The target is a xylanase inhibitor N-terminal domain-containing protein from Mesangiospermae.

Its sequence: MVLKLAPLLAVVFLLTGHGSAARCRDNKPRVQQTQVGFGEPPRFVVVVQNSCPMCPAVDVHINCGGFPQSLADPKVVMVIGYDDCVVNGGLPLAPLQKLSFNYTHERFGMSPKSWFLQCE

The starting minibinder: MPEDEAAAERRRRLLRELRRRLDPLIEEVRAERLRGGPGGPRAVRAEEAMREVLAEFYAEHPEFVNSDDPRVRAERYDLLRELSREIRRQ

Modelled complex:
């Protein structure tokens, strides 16, 4: 009886995720935007963080609305289409690593869009 | 389709070109990370050089980065994943 339960538990773990991926399953990158200049136009700082404490995050994209490339350094954030910006050139953000940029313009909405966790 | 094959061949050529531009920088980043750690100032500067090459390549070939084609996305991810592994190789 106990041995039959052990195989079922092992199958459940395999079906619900991989060992390393399971440890960061819900760790989407954090995107924080803070107003730091209150003139006209305003100024904002955006911080993107890999929230996984174990695995690098690779090919991280954020929603950025109509953010124009002229407002930011493409090495830090590259506008690749409407509502799609790649951060860090898609290169890995180390576990918990933060990357930031700022812009002076009316606020653009920004949030995590896509990423891969490299837990191997 | 011949168009799909030609597009795939062009994409492979672009990825080989990008990789050739990155190869010496990958070795520099790896060496500096081993010597002074991943956050050391030399490793950080070498990584900035890699980002500059990527930004220049994206500007030259915007279709590679702004495509909704899942094959293009998968190939871009595969490249970046491989770079990550090489940089971290002991």

Every structure and every change in binding described here comes from computation, not from measurement at the bench.

Our first mutant makes the replacement G39R in a binder loop, where the glycine has no lasting contact with the target. We judge each mutant against the template, the best design so far, and here the predicted effect on binding is neutral. The binder shifts its pose and the arginine grazes the target's P95, apparently too lightly to matter. The starting design remains the template.

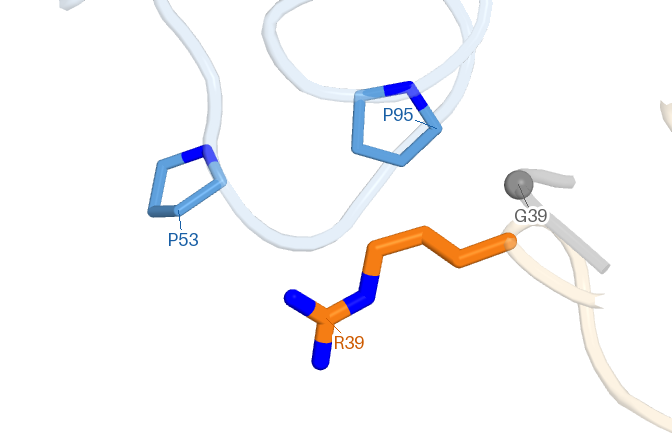
G39R near target P53 and P95, with the old binder laid onto the new pose, the old side chain gray, the new one orange and target residues blue. Here and below, any dashes link polar atoms that lie close in one sampled model; the text goes by what most predictions agree on, which may be fewer bonds.

Next is R88E, in the binder's helix 4, where the arginine brushes the target's P56, Q118 and E120. Predicted affinity decreases relative to the template. No reliable bound arrangement emerges, perhaps because a negative charge now sits near the target's acidic E120.

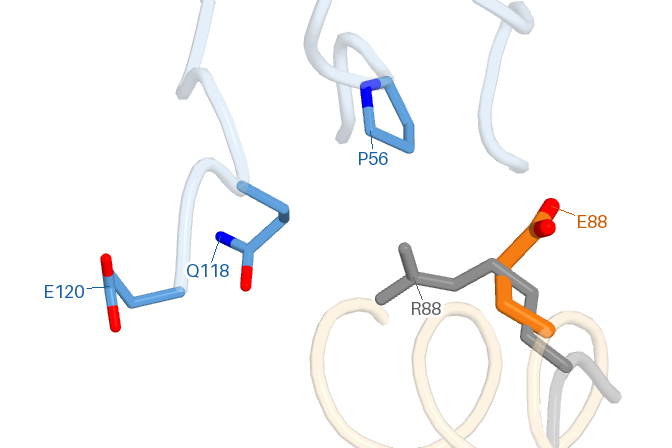
R88E with target P56, Q118 and E120.

Now we pair R81H with L83W, both in helix 4. R81 lies against the target's Q118 and makes a backbone hydrogen bond to it, while L83 just reaches the target's L91. The computed verdict is strongly detrimental. The binder cannot be placed with confidence. Either ring might fit poorly, but we cannot separate their effects.

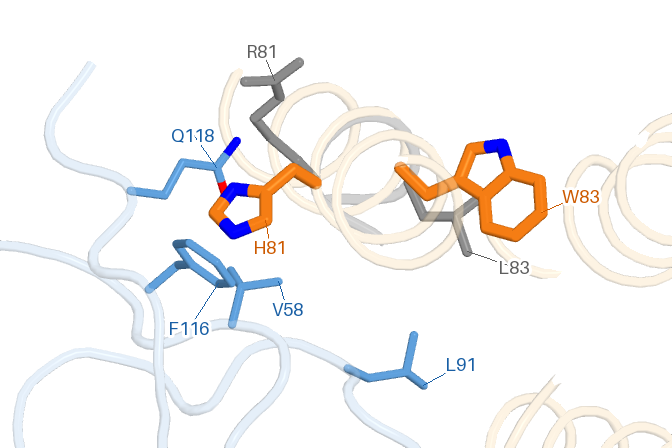
R81H and L83W, laid onto the earlier pose, with target V58, L91, F116 and Q118.

This mutant combines G39R, at the free loop glycine, with L83I, at the leucine skimming the target's L91. It should, by prediction, bind more tightly than the template. R39 makes no stable contact and I83 still only skims L91, though the binder's E48 now meets the target's K75. Since G39R alone is neutral, the isoleucine may be responsible, but it is not tested alone and the contacts explain little. Both replacements enter the template.

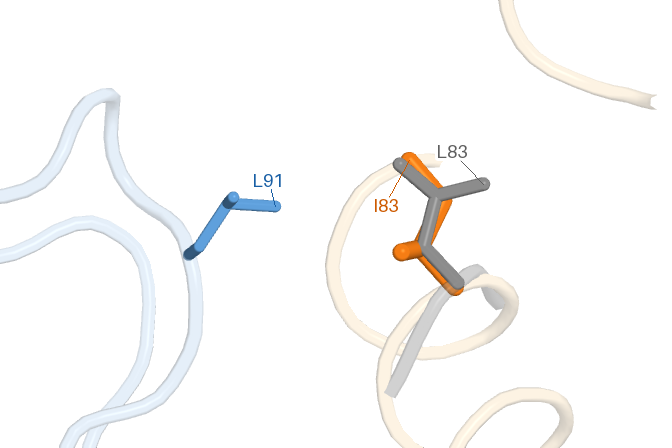
L83I beside target L91.

R76F and R81Y exchange two arginines of helix 4 for aromatics. R76 forms a salt bridge with the target's D59, and R81, besides holding the target's Q118, now forms one with its E120. With both replacements in place, the binder is predicted to fall far short of the template. It finds no convincing pose, plausibly because neither ring can pair with an acid as arginine does.

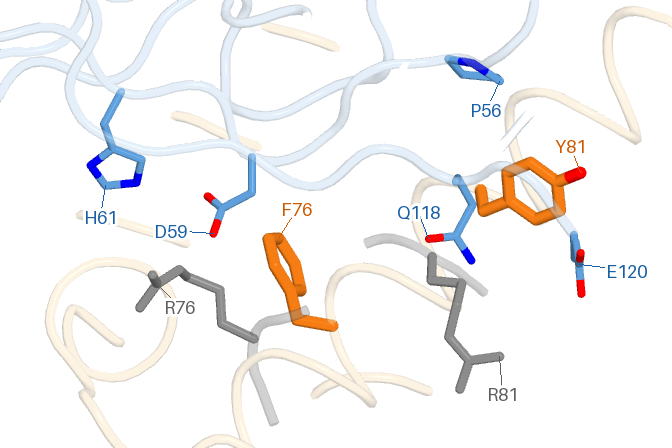
R76F and R81Y with target P56, D59, H61, Q118 and E120.

We turn to L54H in helix 2 and L80N in helix 4. L54 rests on the target's G89 and L91, and L80 on its D59 and G90. The predicted effect is a large reduction in binding, and the docking becomes uncertain. Polar groups are costly to bury without partners, so this target loop probably prefers a nonpolar cover, though either replacement could be to blame.

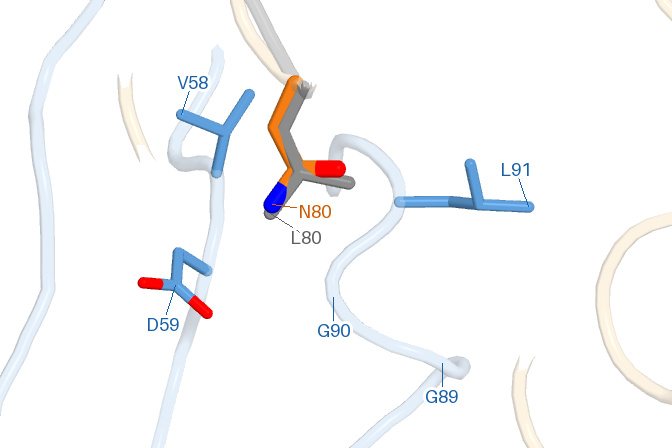
L80N, laid onto the earlier pose, with target V58, D59, G89, G90 and L91.

R51N and Y58I both fall in helix 2. R51 lies along the target's K75 and N88, hydrogen bonding to the K75 backbone. Y58 covers the target's M78, V86 and G89, hydrogen bonding to the G89 backbone. Computed affinity drops sharply relative to the template, and no dependable complex appears. Both new side chains are shorter and may fail to reach these partners.

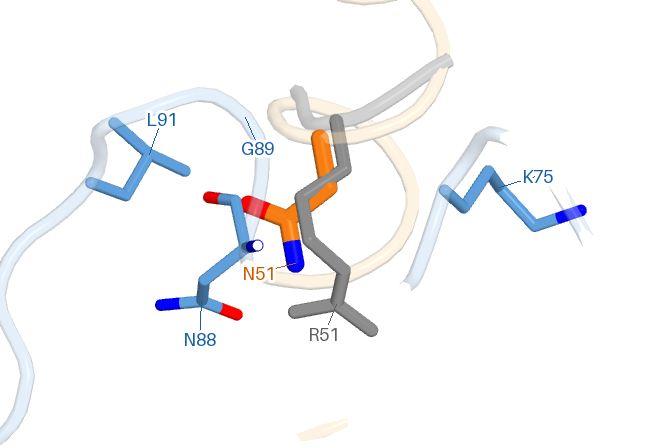
R51N, laid onto the earlier pose, with target K75, N88, G89 and L91.

Now take L80I alone, at the leucine lying on the target's D59 and G90. The predicted verdict is severely detrimental, with no trustworthy pose. Isoleucine is as large and as greasy as leucine but branches nearer the backbone, which suggests that this site is sensitive to shape.

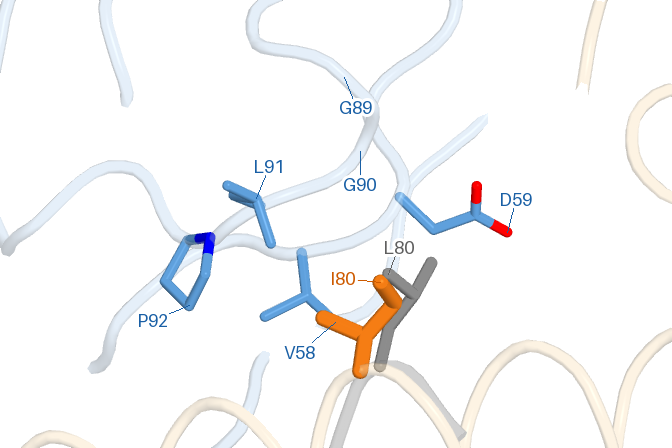
L80I with target V58, D59 and G89 through P92.

R51Y changes only the arginine that runs along the target's K75 and N88. This mutant is expected to bind far less tightly than the template. Its placement is unresolved, but a stiff, neutral ring may be a poor substitute for a long, flexible, positive side chain.

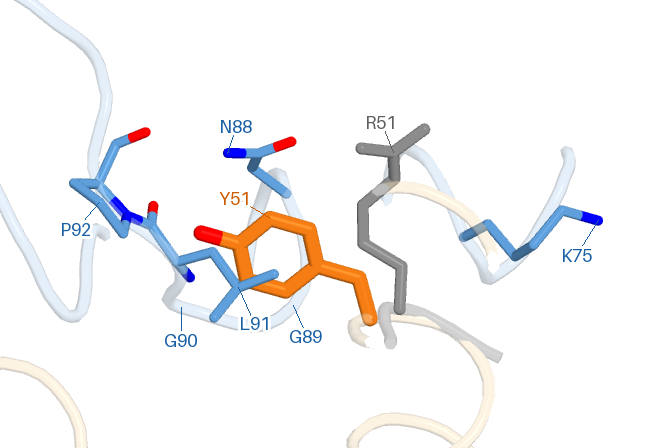
R51Y, laid onto the earlier pose, with target K75 and N88 through P92.

Next, R51L and R76F alter the arginine on the target's K75 and N88 and the one paired with its D59. With these in place, the modelled binder greatly underperforms the template. Again there is no clear docking. Losing charged, hydrogen-bonding groups on both helices is a likely cause, with each one's share unknown.

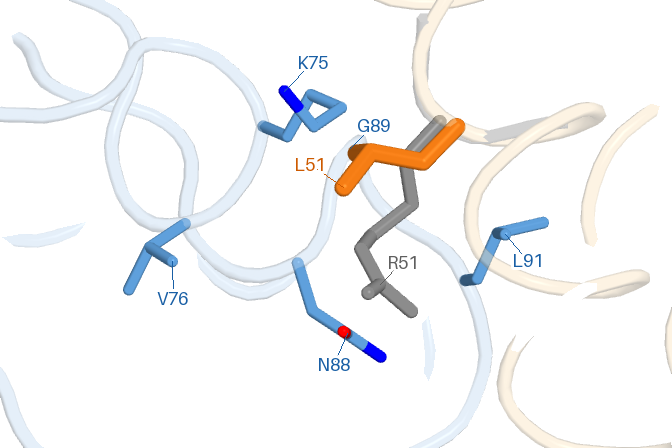
R51L, laid onto the earlier pose, with target K75, V76, N88, G89 and L91.

R51F puts phenylalanine at that same position beside the target's K75 and N88. The computed effect, judged against the template, is a steep reduction in binding, without a credible pose. Tyrosine and phenylalanine fare alike, so the hydroxyl seems irrelevant, and the trouble is more likely the ring or the missing charge.

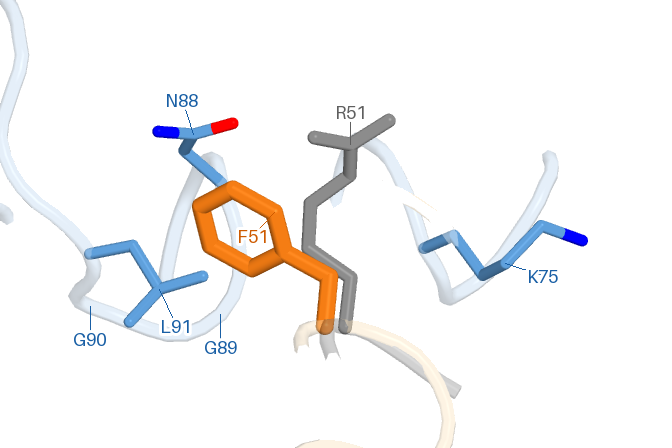
R51F, laid onto the earlier pose, with target K75 and N88 through L91.

Back in helix 4, Y77Q replaces a tyrosine that leans on the target's V58 and F116. Predicted affinity increases greatly relative to the template. The glutamine keeps contact with F116 and hydrogen bonds to the target's D59. The binder's L80 also gains the target's V58 and L91, and the binder's R81 gains F116. A slimmer, polar side chain probably satisfies the aspartate while letting the helix settle closer. Y77Q joins the template.

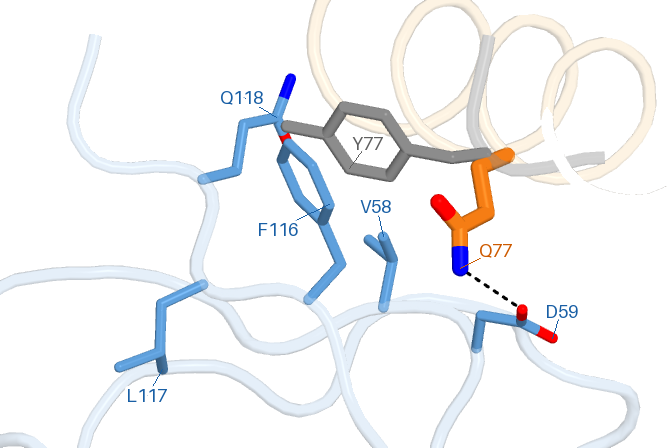
Y77Q with target V58, D59, F116, L117 and Q118.

Here we combine A59W in helix 2 with I83F in helix 4. A59 scarcely reaches the target's M78, while I83 now sits against its L91. The computed verdict is heavily detrimental, and the bound arrangement is ill defined. One or both rings may be too bulky for the space.

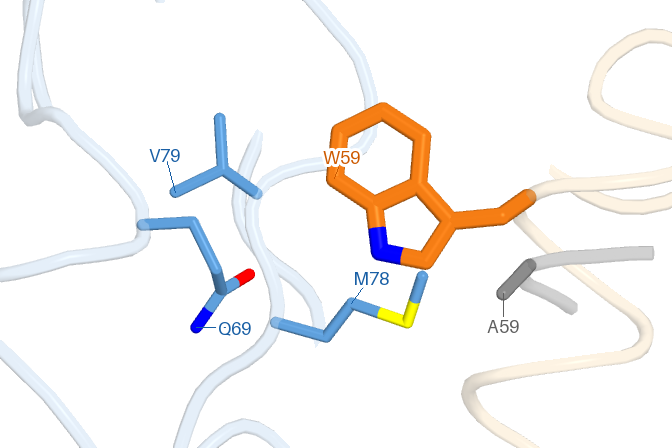
A59W with target Q69, M78 and V79.

L54M changes the helix 2 leucine resting on the target's L91. We expect this mutant to bind more tightly than the template. Methionine keeps that contact, and its flexible, unbranched chain may let the helix adjust. The binder's R51 trades its hydrogen bond to the target's K75 backbone for one to N88, and the binder's A55 gains K75, although its N66 loses a hydrogen bond to the target's I80 backbone. We carry L54M forward.

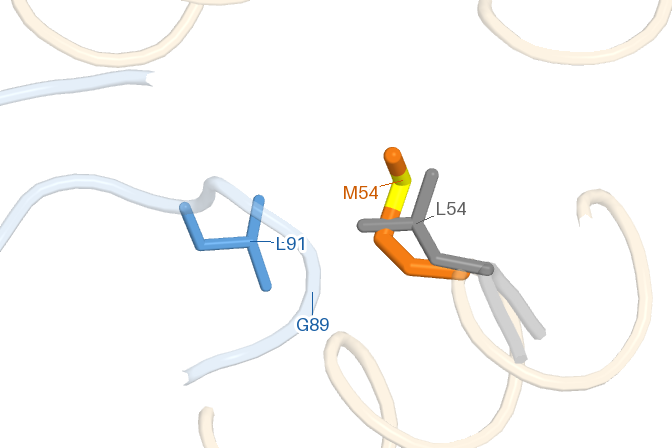
L54M with target G89 and L91.

Now consider A55I with R73Y. In helix 2, A55 nestles against the target's P74 and K75, while R73 in helix 4 has no regular partner. With this pair in place, the binder is predicted to do far worse than the template. Yet I55 adds the target's M78, Y73 grazes its D59, and R51 reaches its L91. These extra contacts do not explain the loss.

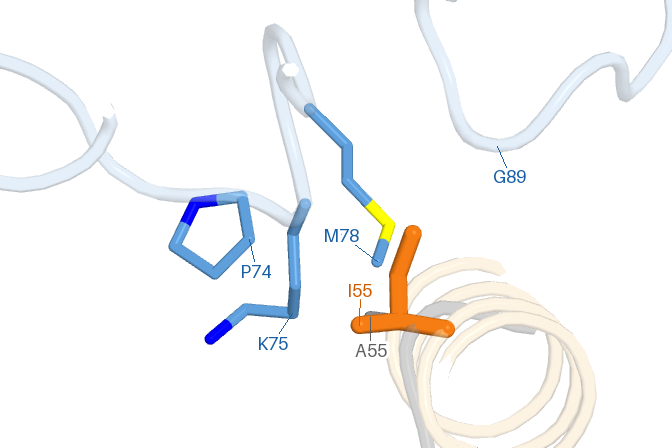
A55I with target P74, K75, M78 and G89.

R76I replaces just the helix 4 arginine that forms the salt bridge with the target's D59. The predicted effect on binding is a reduction. Isoleucine makes no persistent contact, the binder's Y58 loses the target's V86 and its hydrogen bond to G89, and the binder's E48 leaves the target's K75. The salt bridge therefore seems to help position both helices.

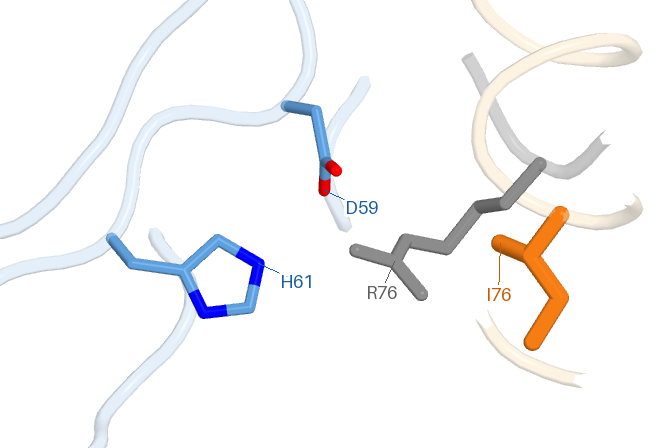
R76I with target D59 and H61.

I83W changes the helix 4 isoleucine, which now touches the target's L91 and P92. Modelled affinity decreases relative to the template. Tryptophan keeps L91 but not P92, and the binder's A55 slips off the target's K75, although its N66 regains the bond to the target's I80 backbone. A compact aliphatic side chain likely fits here better than a broad ring.

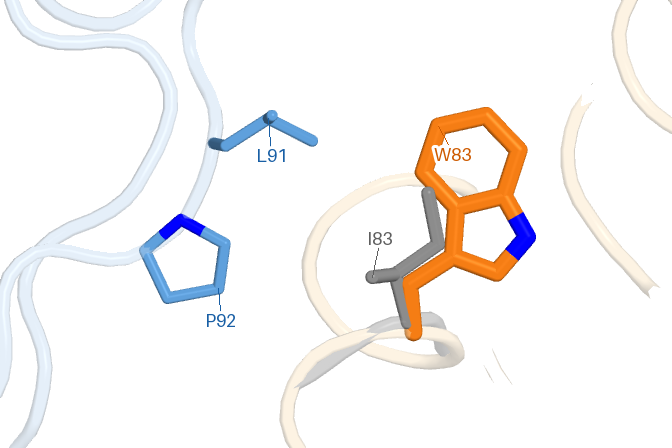
I83W with target L91 and P92.

R51K replaces the arginine that contacts the target's K75 and hydrogen bonds to its N88. The predicted verdict is inconsequential, so the template stands. Lysine touches both residues without that hydrogen bond. The binder's E48 and A55 lose K75, while its N66 bonds to the target's I80 backbone. Length, flexibility and positive charge appear to matter more at position 51 than any particular hydrogen bond.

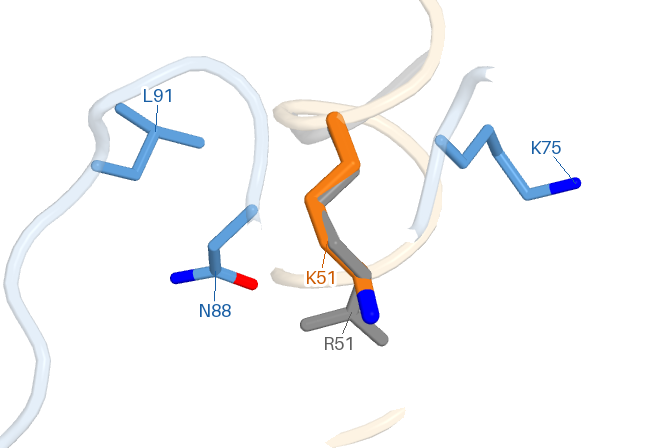
R51K with target K75, N88 and L91.

The best design carries G39R, L54M, Y77Q and L83I, and is predicted to bind far better than the start, with a confidently modelled interface.

Its sequence: MPEDEAAAERRRRLLRELRRRLDPLIEEVRAERLRGGPRGPRAVRAEEAMREVMAEFYAEHPEFVNSDDPRVRAERQDLLREISREIRRQ

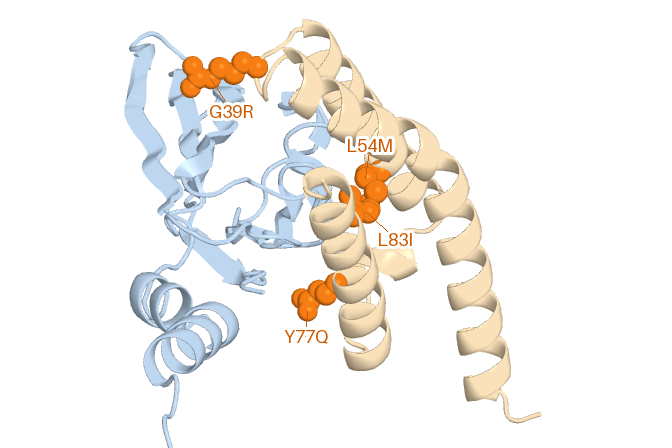
The whole final complex, with the target pale blue, the binder pale orange and the side chains that differ from the start as orange spheres.

So what does this target want? The predictions favor two helices covering its G89 to P92 loop with closely fitted nonpolar side chains: methionine at binder position 54, leucine at 80 and isoleucine at 83, alongside M50 and Y58. Around that patch they favor polar partners, with arginine at 76 and glutamine at 77 for the target's D59, and arginine or lysine at 51 along its K75 and N88. They also favor keeping the binder's R88, and probably R81, which join S84 around the target's Q118.

The predictions disfavor aromatic rings at binder positions 51 and 83, isoleucine at 80, an acid at 88 and loss of the salt bridge at 76. Polar residues at 54 and 80, a shorter residue at 58 and added bulk at 55 or 59 are also suspect, although that evidence comes only from paired replacements.